The target was a nucleotidyltransferase family protein: MTQLDRLRLLKEDILRIVRKHNADKVYVFGSCARGEDTPESDVDLLVDFNQNASLFDQVYIQNEMHSLLECKVDVVSRRGLHPYIRRRVLAEAVEL

The starting binder was a nanobody, numbered here sequentially along its chain: EVQLVESGGGLVQAGGSLRLSCVASGITNPNGWMAWYRQPPGNERDWVATILGDRTWYADSVKGRFTVSRDNAKNTLYLQMNSLEPEDTATYYCWDWRSKIWGQGTLVTVSS

Modelled complex:
Amino acid sequence: MTQLDRLRLLKEDILRIVRKHNADKVYVFGSCARGEDTPESDVDLLVDFNQNASLFDQVYIQNEMHSLLECKVDVVSRRGLHPYIRRRVLAEAVEL
Amino acid sequence: EVQLVESGGGLVQAGGSLRLSCVASGITNPNGWMAWYRQPPGNERDWVATILGDRTWYADSVKGRFTVSRDNAKNTLYLQMNSLEPEDTATYYCWDWRSKIWGQGTLVTVSS
Repeated sequence: MTQLDRLRLLKEDILRIVRKHNADKVYVFGSCARGEDTPESDVDLLVDFNQNASLFDQVYIQNEMHSLLECKVDVVSRRGLHPYIRRRVLAEAVEL
Repeated sequence: EVQLVESGGGLVQAGGSLRLSCVASGITNPNGWMAWYRQPPGNERDWVATILGDRTWYADSVKGRFTVSRDNAKNTLYLQMNSLEPEDTATYYCWDWRSKIWGQGTLVTVSS
């Protein structure tokens, strides 16, 4: 069972969490999106926040995802992607 | 400190049953993510079953034959293995996602 498998099993719970925090869609990127994750891997999530979102929403999602998956989860916003990695992240991202 | 100790492995004939145990100490979330993996001789470690709270998931190769469960009062994760086949021969490992800890493994040998 991969980290991506775990994310897909909990898709409904994950979407409920992000929608509670001014977001609509969640994407997976990094090792999980490339099929290179192991049980020990961290999880990288890209979240599309709506216009009402703040940094508090991002922190809440990250904390709730850490509790849900019991692993390190890094949450980034689409607008917050660093220009140097933006193209790569968007090209590999997989919608949950 | 988290420690996982598997037991219950042994030699069994095809069609037989075994129950594996994984005694967990030091875990901070007794309803958290735990799993069974197995490593057949000369092969990579394969996923077998996962539990989260009361929710369970199984690899297709074991679905309907194996059951994962736990007893939080005993801090023990179980794997009930029925209708065993020679292909089930492996060292079985317990895994805890939160602590990222593997057990030492217990060997199961299924003879025809």

All structures and changes in binding described here were computed by a predictive model, not measured.

The swap W97N lowered predicted affinity. The binder's Trp97, in CDR3, had rested against target Arg6, whereas asparagine hydrogen-bonded to the target backbone at Leu69 and Glu70. Binder Lys100 also lost its hydrogen bond to target Glu40 and its salt bridge to Asp42. The new bonds apparently did not repay these losses, and the starting design remained the running best.

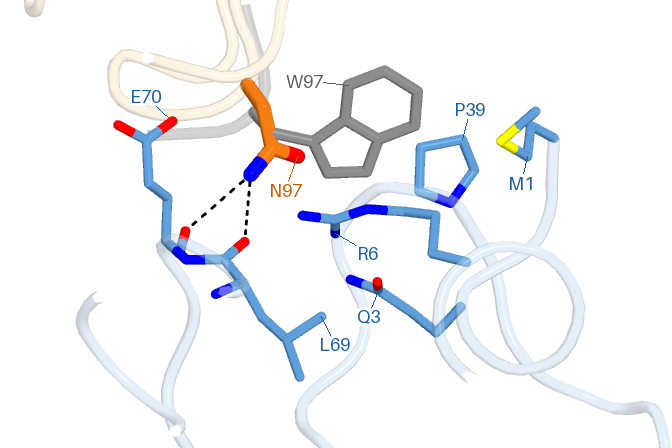
W97N near target Arg6, Leu69 and Glu70, with the old side chain gray, the new one orange and target residues blue. Here and below, any dashes link polar atoms that lie close in one sampled model; only those that persist from model to model count as bonds in the text.

With W33Y, T50I and R55P, the modelled interface deteriorated sharply. In CDR1, Trp33 had lain against target Arg6, Leu10 and Glu70 and hydrogen-bonded to the Leu68 backbone. In CDR2, Thr50 had met target Met1, and Arg55 had grazed Leu9 and Leu10. The variant could not be placed reliably, and no single swap could be blamed.

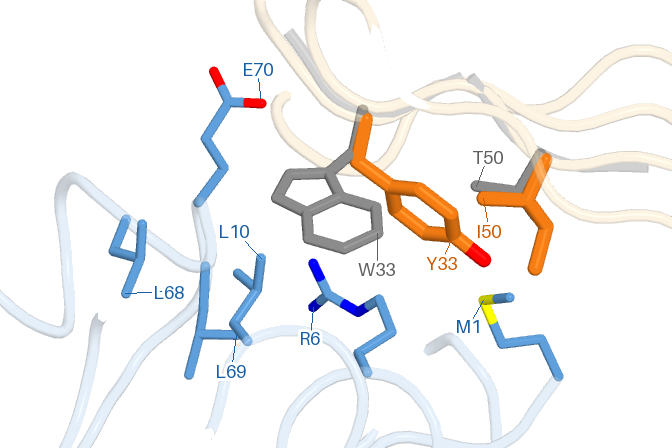
W33Y and T50I, overlaid on the earlier pose, near target Met1, Arg6 and Leu10.

Combining L52G, W57Y and R98Q gave much lower predicted affinity. The swaps removed a light touch on target Leu10, shrank the CDR2 ring covering target Met1 and Leu9, and neutralized the charge paired with target Glu70. No dependable pose emerged to show which mattered.

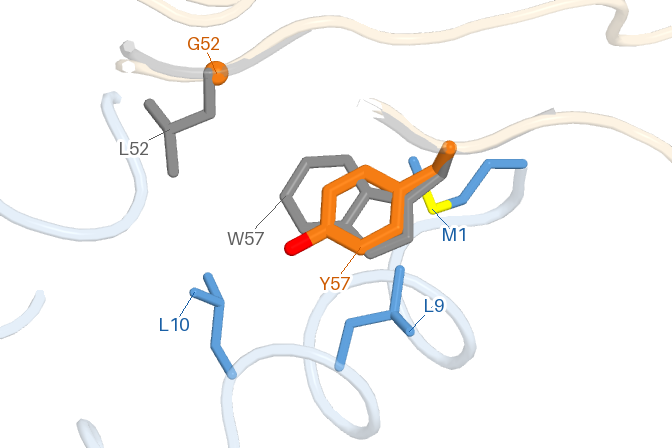
W57Y and L52G beside target Met1, Leu9 and Leu10.

Predicted affinity was also far lower for T50H, R55K and R98S. Histidine may have crowded target Met1, and serine could not keep Arg98's salt bridge to target Glu70, but the variant's placement was too uncertain to confirm either explanation.

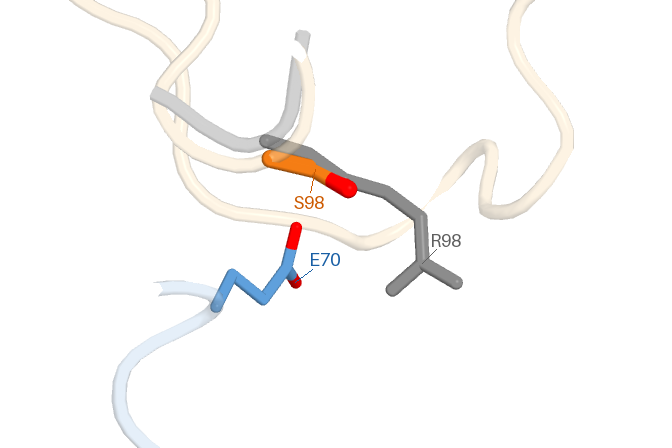
R98S beside target Glu70.

L52R alone left predicted affinity about the same. Leucine had brushed target Leu10, and arginine brushed both Leu10 and Leu68, while binder Trp97 gained a hydrogen bond to the backbone of target Pro39. These additions brought no clear benefit, so the variant was set aside.

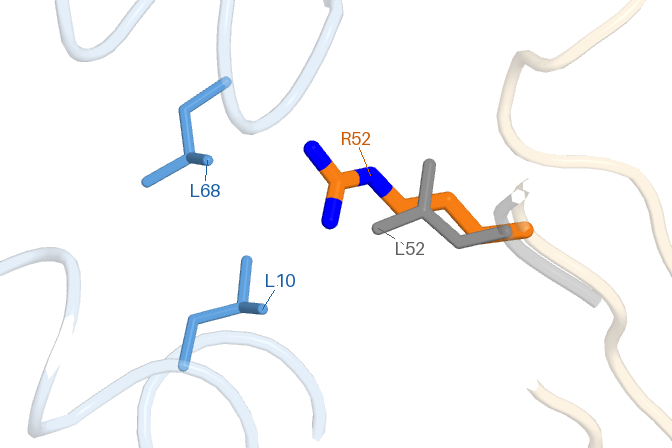
L52R near target Leu10 and Leu68.

W33K made the modelled interface deteriorate severely, leaving no credible binding arrangement. This swap isolated the binder's Trp33, whose broad ring had spanned target Arg6, Leu10 and Glu70 while donating a hydrogen bond to the Leu68 backbone. A thin, charged lysine probably could not do both jobs.

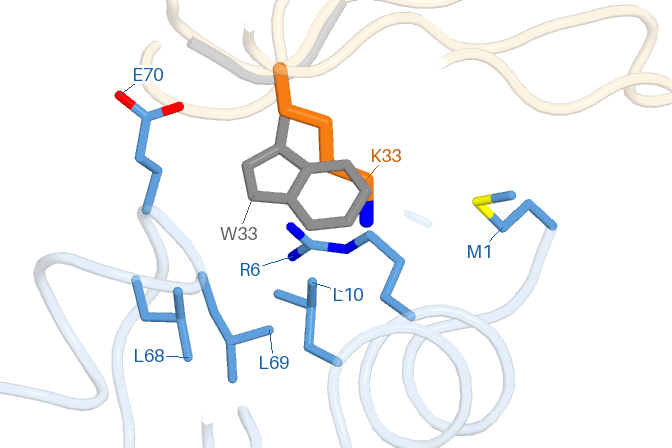
W33K, overlaid on the earlier pose, among target Arg6, Leu10, Leu68 and Glu70.

After R98L, predicted affinity was essentially unchanged, and the starting design stayed the running best. Leucine gave up the salt bridge to target Glu70 but still leaned on that residue, and their backbones formed a hydrogen bond. A positive charge at binder position 98 therefore seemed dispensable.

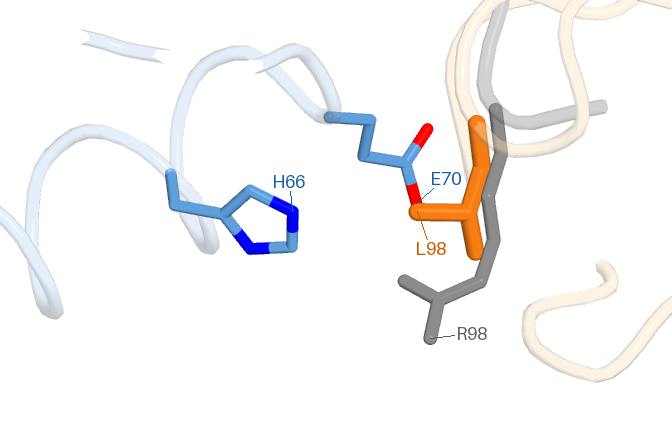
R98L with target His66 and Glu70.

The W57M variant had far lower predicted affinity. Binder Trp57 had covered target Met1 and Leu9, and with methionine the model found no trustworthy pose. Since methionine is also hydrophobic, the patch likely needed the breadth and rigidity of the ring.

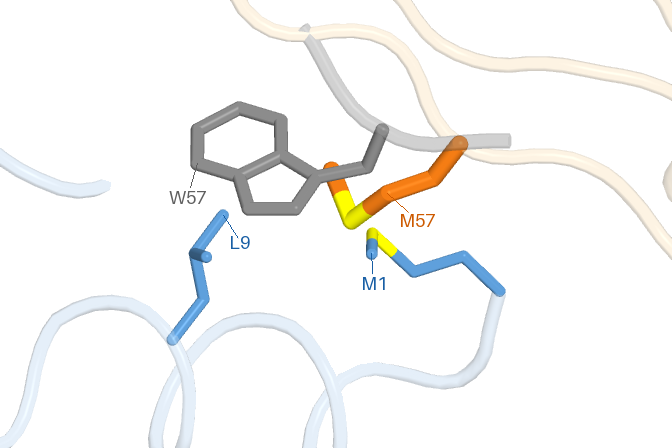
W57M beside target Met1 and Leu9.

Under G32I, W33E and W95F, the modelled interface deteriorated greatly. The swaps added bulk where Gly32 had skimmed target Glu70, put an acid near that same glutamate, and reduced the CDR3 ring lying on target Pro39 and Glu40. The new contacts were uncertain, although W33K suggested that losing Trp33 could have been enough.

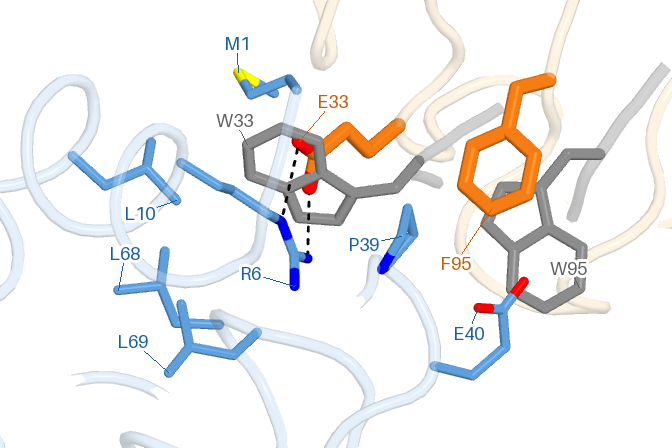
W33E and W95F with target Arg6, Leu10, Pro39 and Glu40.

T28I, W97Y and K100R together gave much higher predicted affinity, and this variant became the running best. Tyr97 kept the aromatic contact with target Arg6 and also reached Glu70. Arg100, like the lysine before it, lay against target Glu40, hydrogen-bonded to its backbone and formed a salt bridge with Asp42. Binder position 28 had no consistent target contact before or after. Tyrosine's added contact was a plausible contributor, but no variant separated the three swaps.

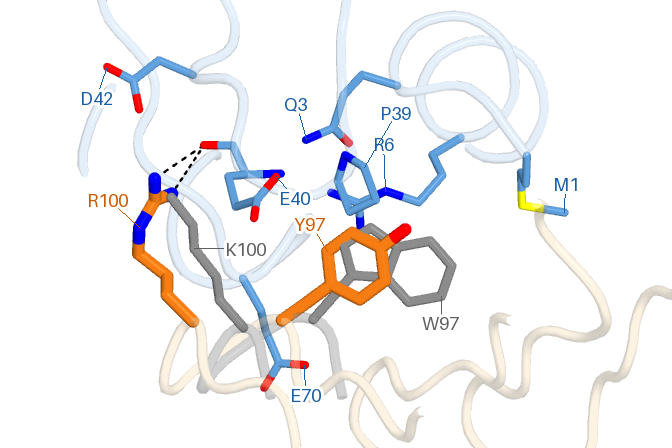
W97Y and K100R with target Arg6, Glu40, Asp42 and Glu70.

On this new background, L52R improved the modelled interface and was carried forward. Arginine again made only glancing contact with target Leu10 and Leu68, where leucine had grazed just Leu10. The contacts did not explain why a previously neutral swap now helped.

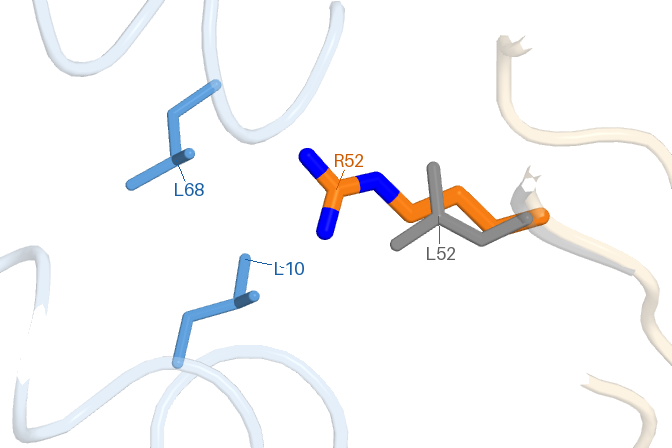
L52R beside target Leu10 and Leu68.

Y97D sent predicted affinity far lower, and the binder could not be positioned with confidence. Tyr97 had lain against target Arg6 and Glu70. Aspartate might in principle pair with the arginine, but it removed the ring and brought a negative charge near the glutamate, both probably costly.

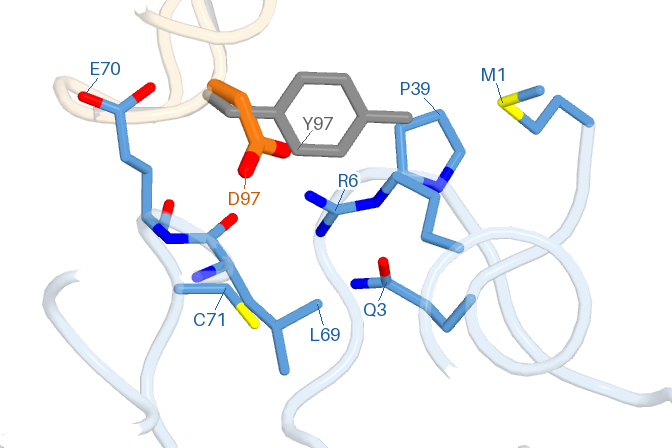
Y97D, overlaid on the earlier pose, near target Arg6 and Glu70.

The modelled interface deteriorated heavily with R52Q, R98F and R100S. Three binder arginines went at once: one bordering target Leu10 and Leu68, one paired with Glu70, and one bonded to the Glu40 backbone. Losing so much positive charge near acidic target residues may have hurt, though there was no reliable pose to inspect.

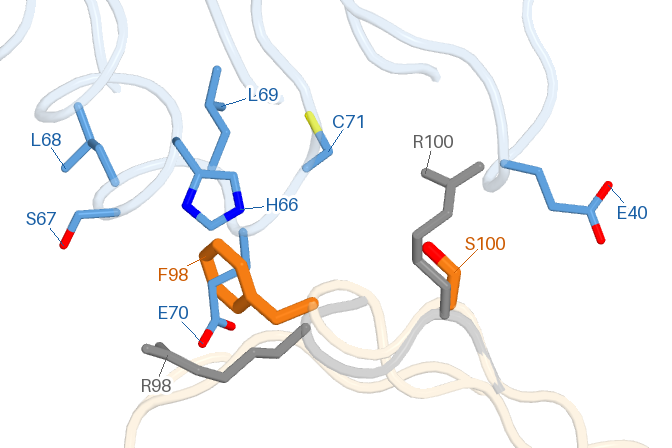
R98F and R100S, overlaid on the earlier pose, near target Glu40 and Glu70.

For W95Q, Y97D and R100I, predicted affinity was much lower. Gln95 left target Pro39 and Glu40 and only brushed Met1, Asp97 scarcely reached target Arg6, and Ile100 held no stable contact. The binder shifted, bringing its Trp47 and Thr50 onto target Leu9. Its Arg52 replaced Trp33 in bonding to the target's Leu68 backbone, and its Asn29 let go of target Glu70. The original CDR3 side chains thus appeared to help hold the whole binder in place.

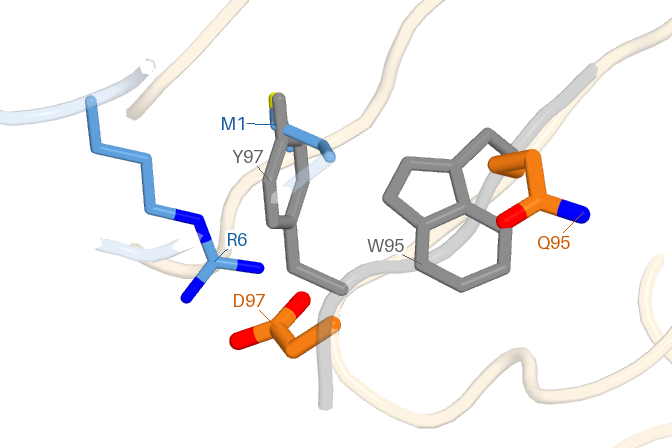
Y97D and W95Q near target Met1 and Arg6, with the old binder overlaid on the new pose.

With D54G, R55G and R98K, predicted affinity was higher, and all three swaps entered the running best. Lys98 stayed against target Glu70 without arginine's salt bridge. Neither glycine contacted the target consistently; Asp54 had not either, and Arg55 had only grazed target Leu9. The glycines may have eased the CDR2 turn, but the contacts did not account for the gain.

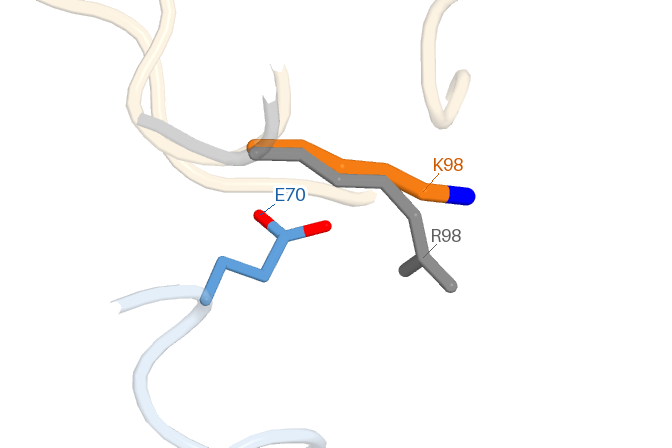
R98K beside target Glu70.

W95K caused a large deterioration of the modelled interface. Lysine still met target Pro39 and formed a salt bridge with Glu40, but the ring's packing against Glu40 disappeared, as did that of binder Arg100. Broad surface contact seemed to be worth more here than a new charge pair.

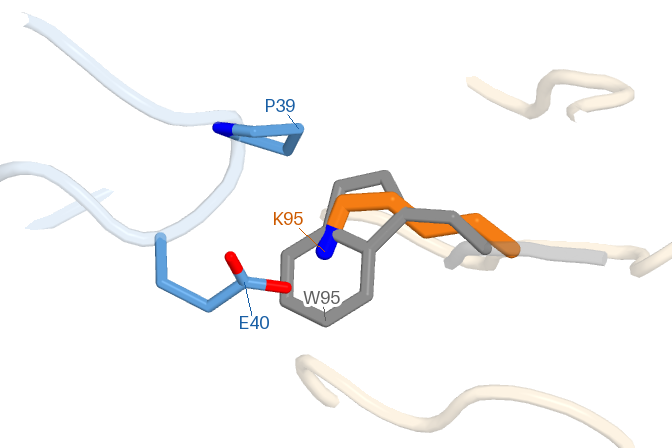
W95K with target Pro39 and Glu40.

The variant carrying G32P, R52Q and Y97N had far lower predicted affinity and no well-defined pose. Proline may have distorted the backbone next to binder Trp33, while glutamine replaced the arginine bordering target Leu10 and Leu68. Asparagine removed the ring against target Arg6 and Glu70, echoing W97N, although its share of this loss was unknown.

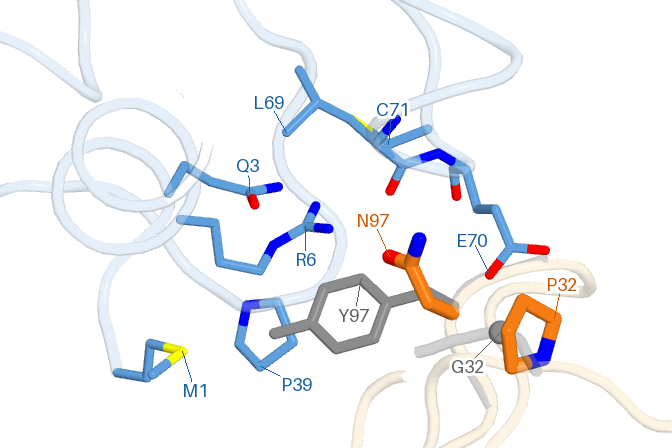
Y97N and G32P, overlaid on the earlier pose, near target Arg6 and Glu70.

G32V, W33R and R100K made the modelled interface deteriorate steeply, and the binder's placement became uncertain. Trp33 had by then contacted target Leu69 as well as Arg6, Leu10 and Glu70, and arginine would have set a like charge beside Arg6. That swap was the likeliest cause given W33K, though the other two could have contributed.

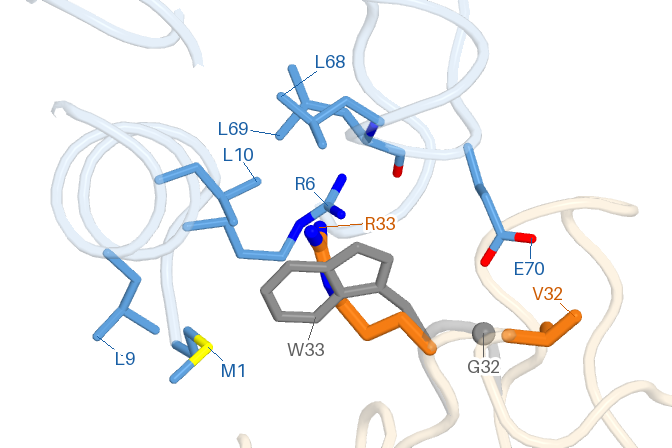
W33R and G32V, overlaid on the earlier pose, near target Arg6, Leu10, Leu69 and Glu70.

The best design overall carried T28I, L52R, D54G, R55G, W97Y, R98K and K100R. Its interface was modelled with confidence, and its predicted affinity was much higher than that of the starting design.

Its sequence was: EVQLVESGGGLVQAGGSLRLSCVASGIINPNGWMAWYRQPPGNERDWVATIRGGGTWYADSVKGRFTVSRDNAKNTLYLQMNSLEPEDTATYYCWDYKSRIWGQGTLVTVSS

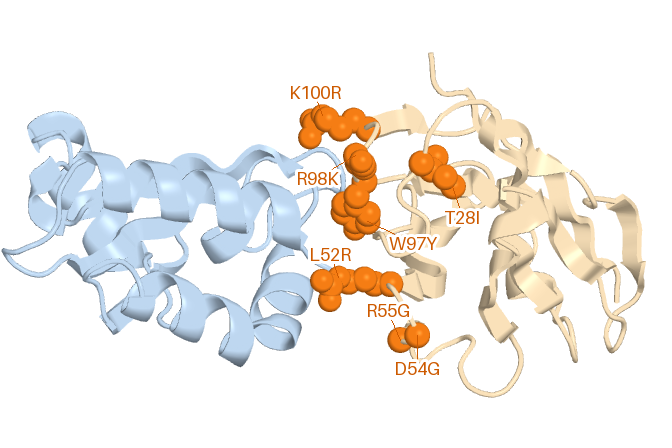
The whole final complex, with the target pale blue, the binder pale orange and side chains that differ from the start as orange spheres.

Against this target, the predictions favored broad aromatic side chains at the binder's main contacts. Trp33 covered the patch around target Arg6, Leu10 and Glu70 and bonded to the Leu68 backbone, Trp57 covered target Met1 and Leu9, and Trp95 lay on target Pro39 and Glu40. Position 97 did best with a ring against target Arg6, tyrosine in the best design. The binder's Asn29, Tyr37, Trp47 and Trp102 also made contacts but were never varied, and Thr50, against target Met1, was changed only alongside other swaps.

Around that core, the favored designs had a long, basic side chain at binder position 100 to reach the backbone of target Glu40. Position 98 accepted arginine, leucine or lysine against target Glu70, with no apparent need for a salt bridge. Arginine at 52 helped in one background only, and positions 54 and 55 tolerated glycine. The predictions argued most consistently against trading the rings at 33, 57, 95 and 97 for small, flexible or charged side chains, even when the replacement offered a new hydrogen bond or salt bridge.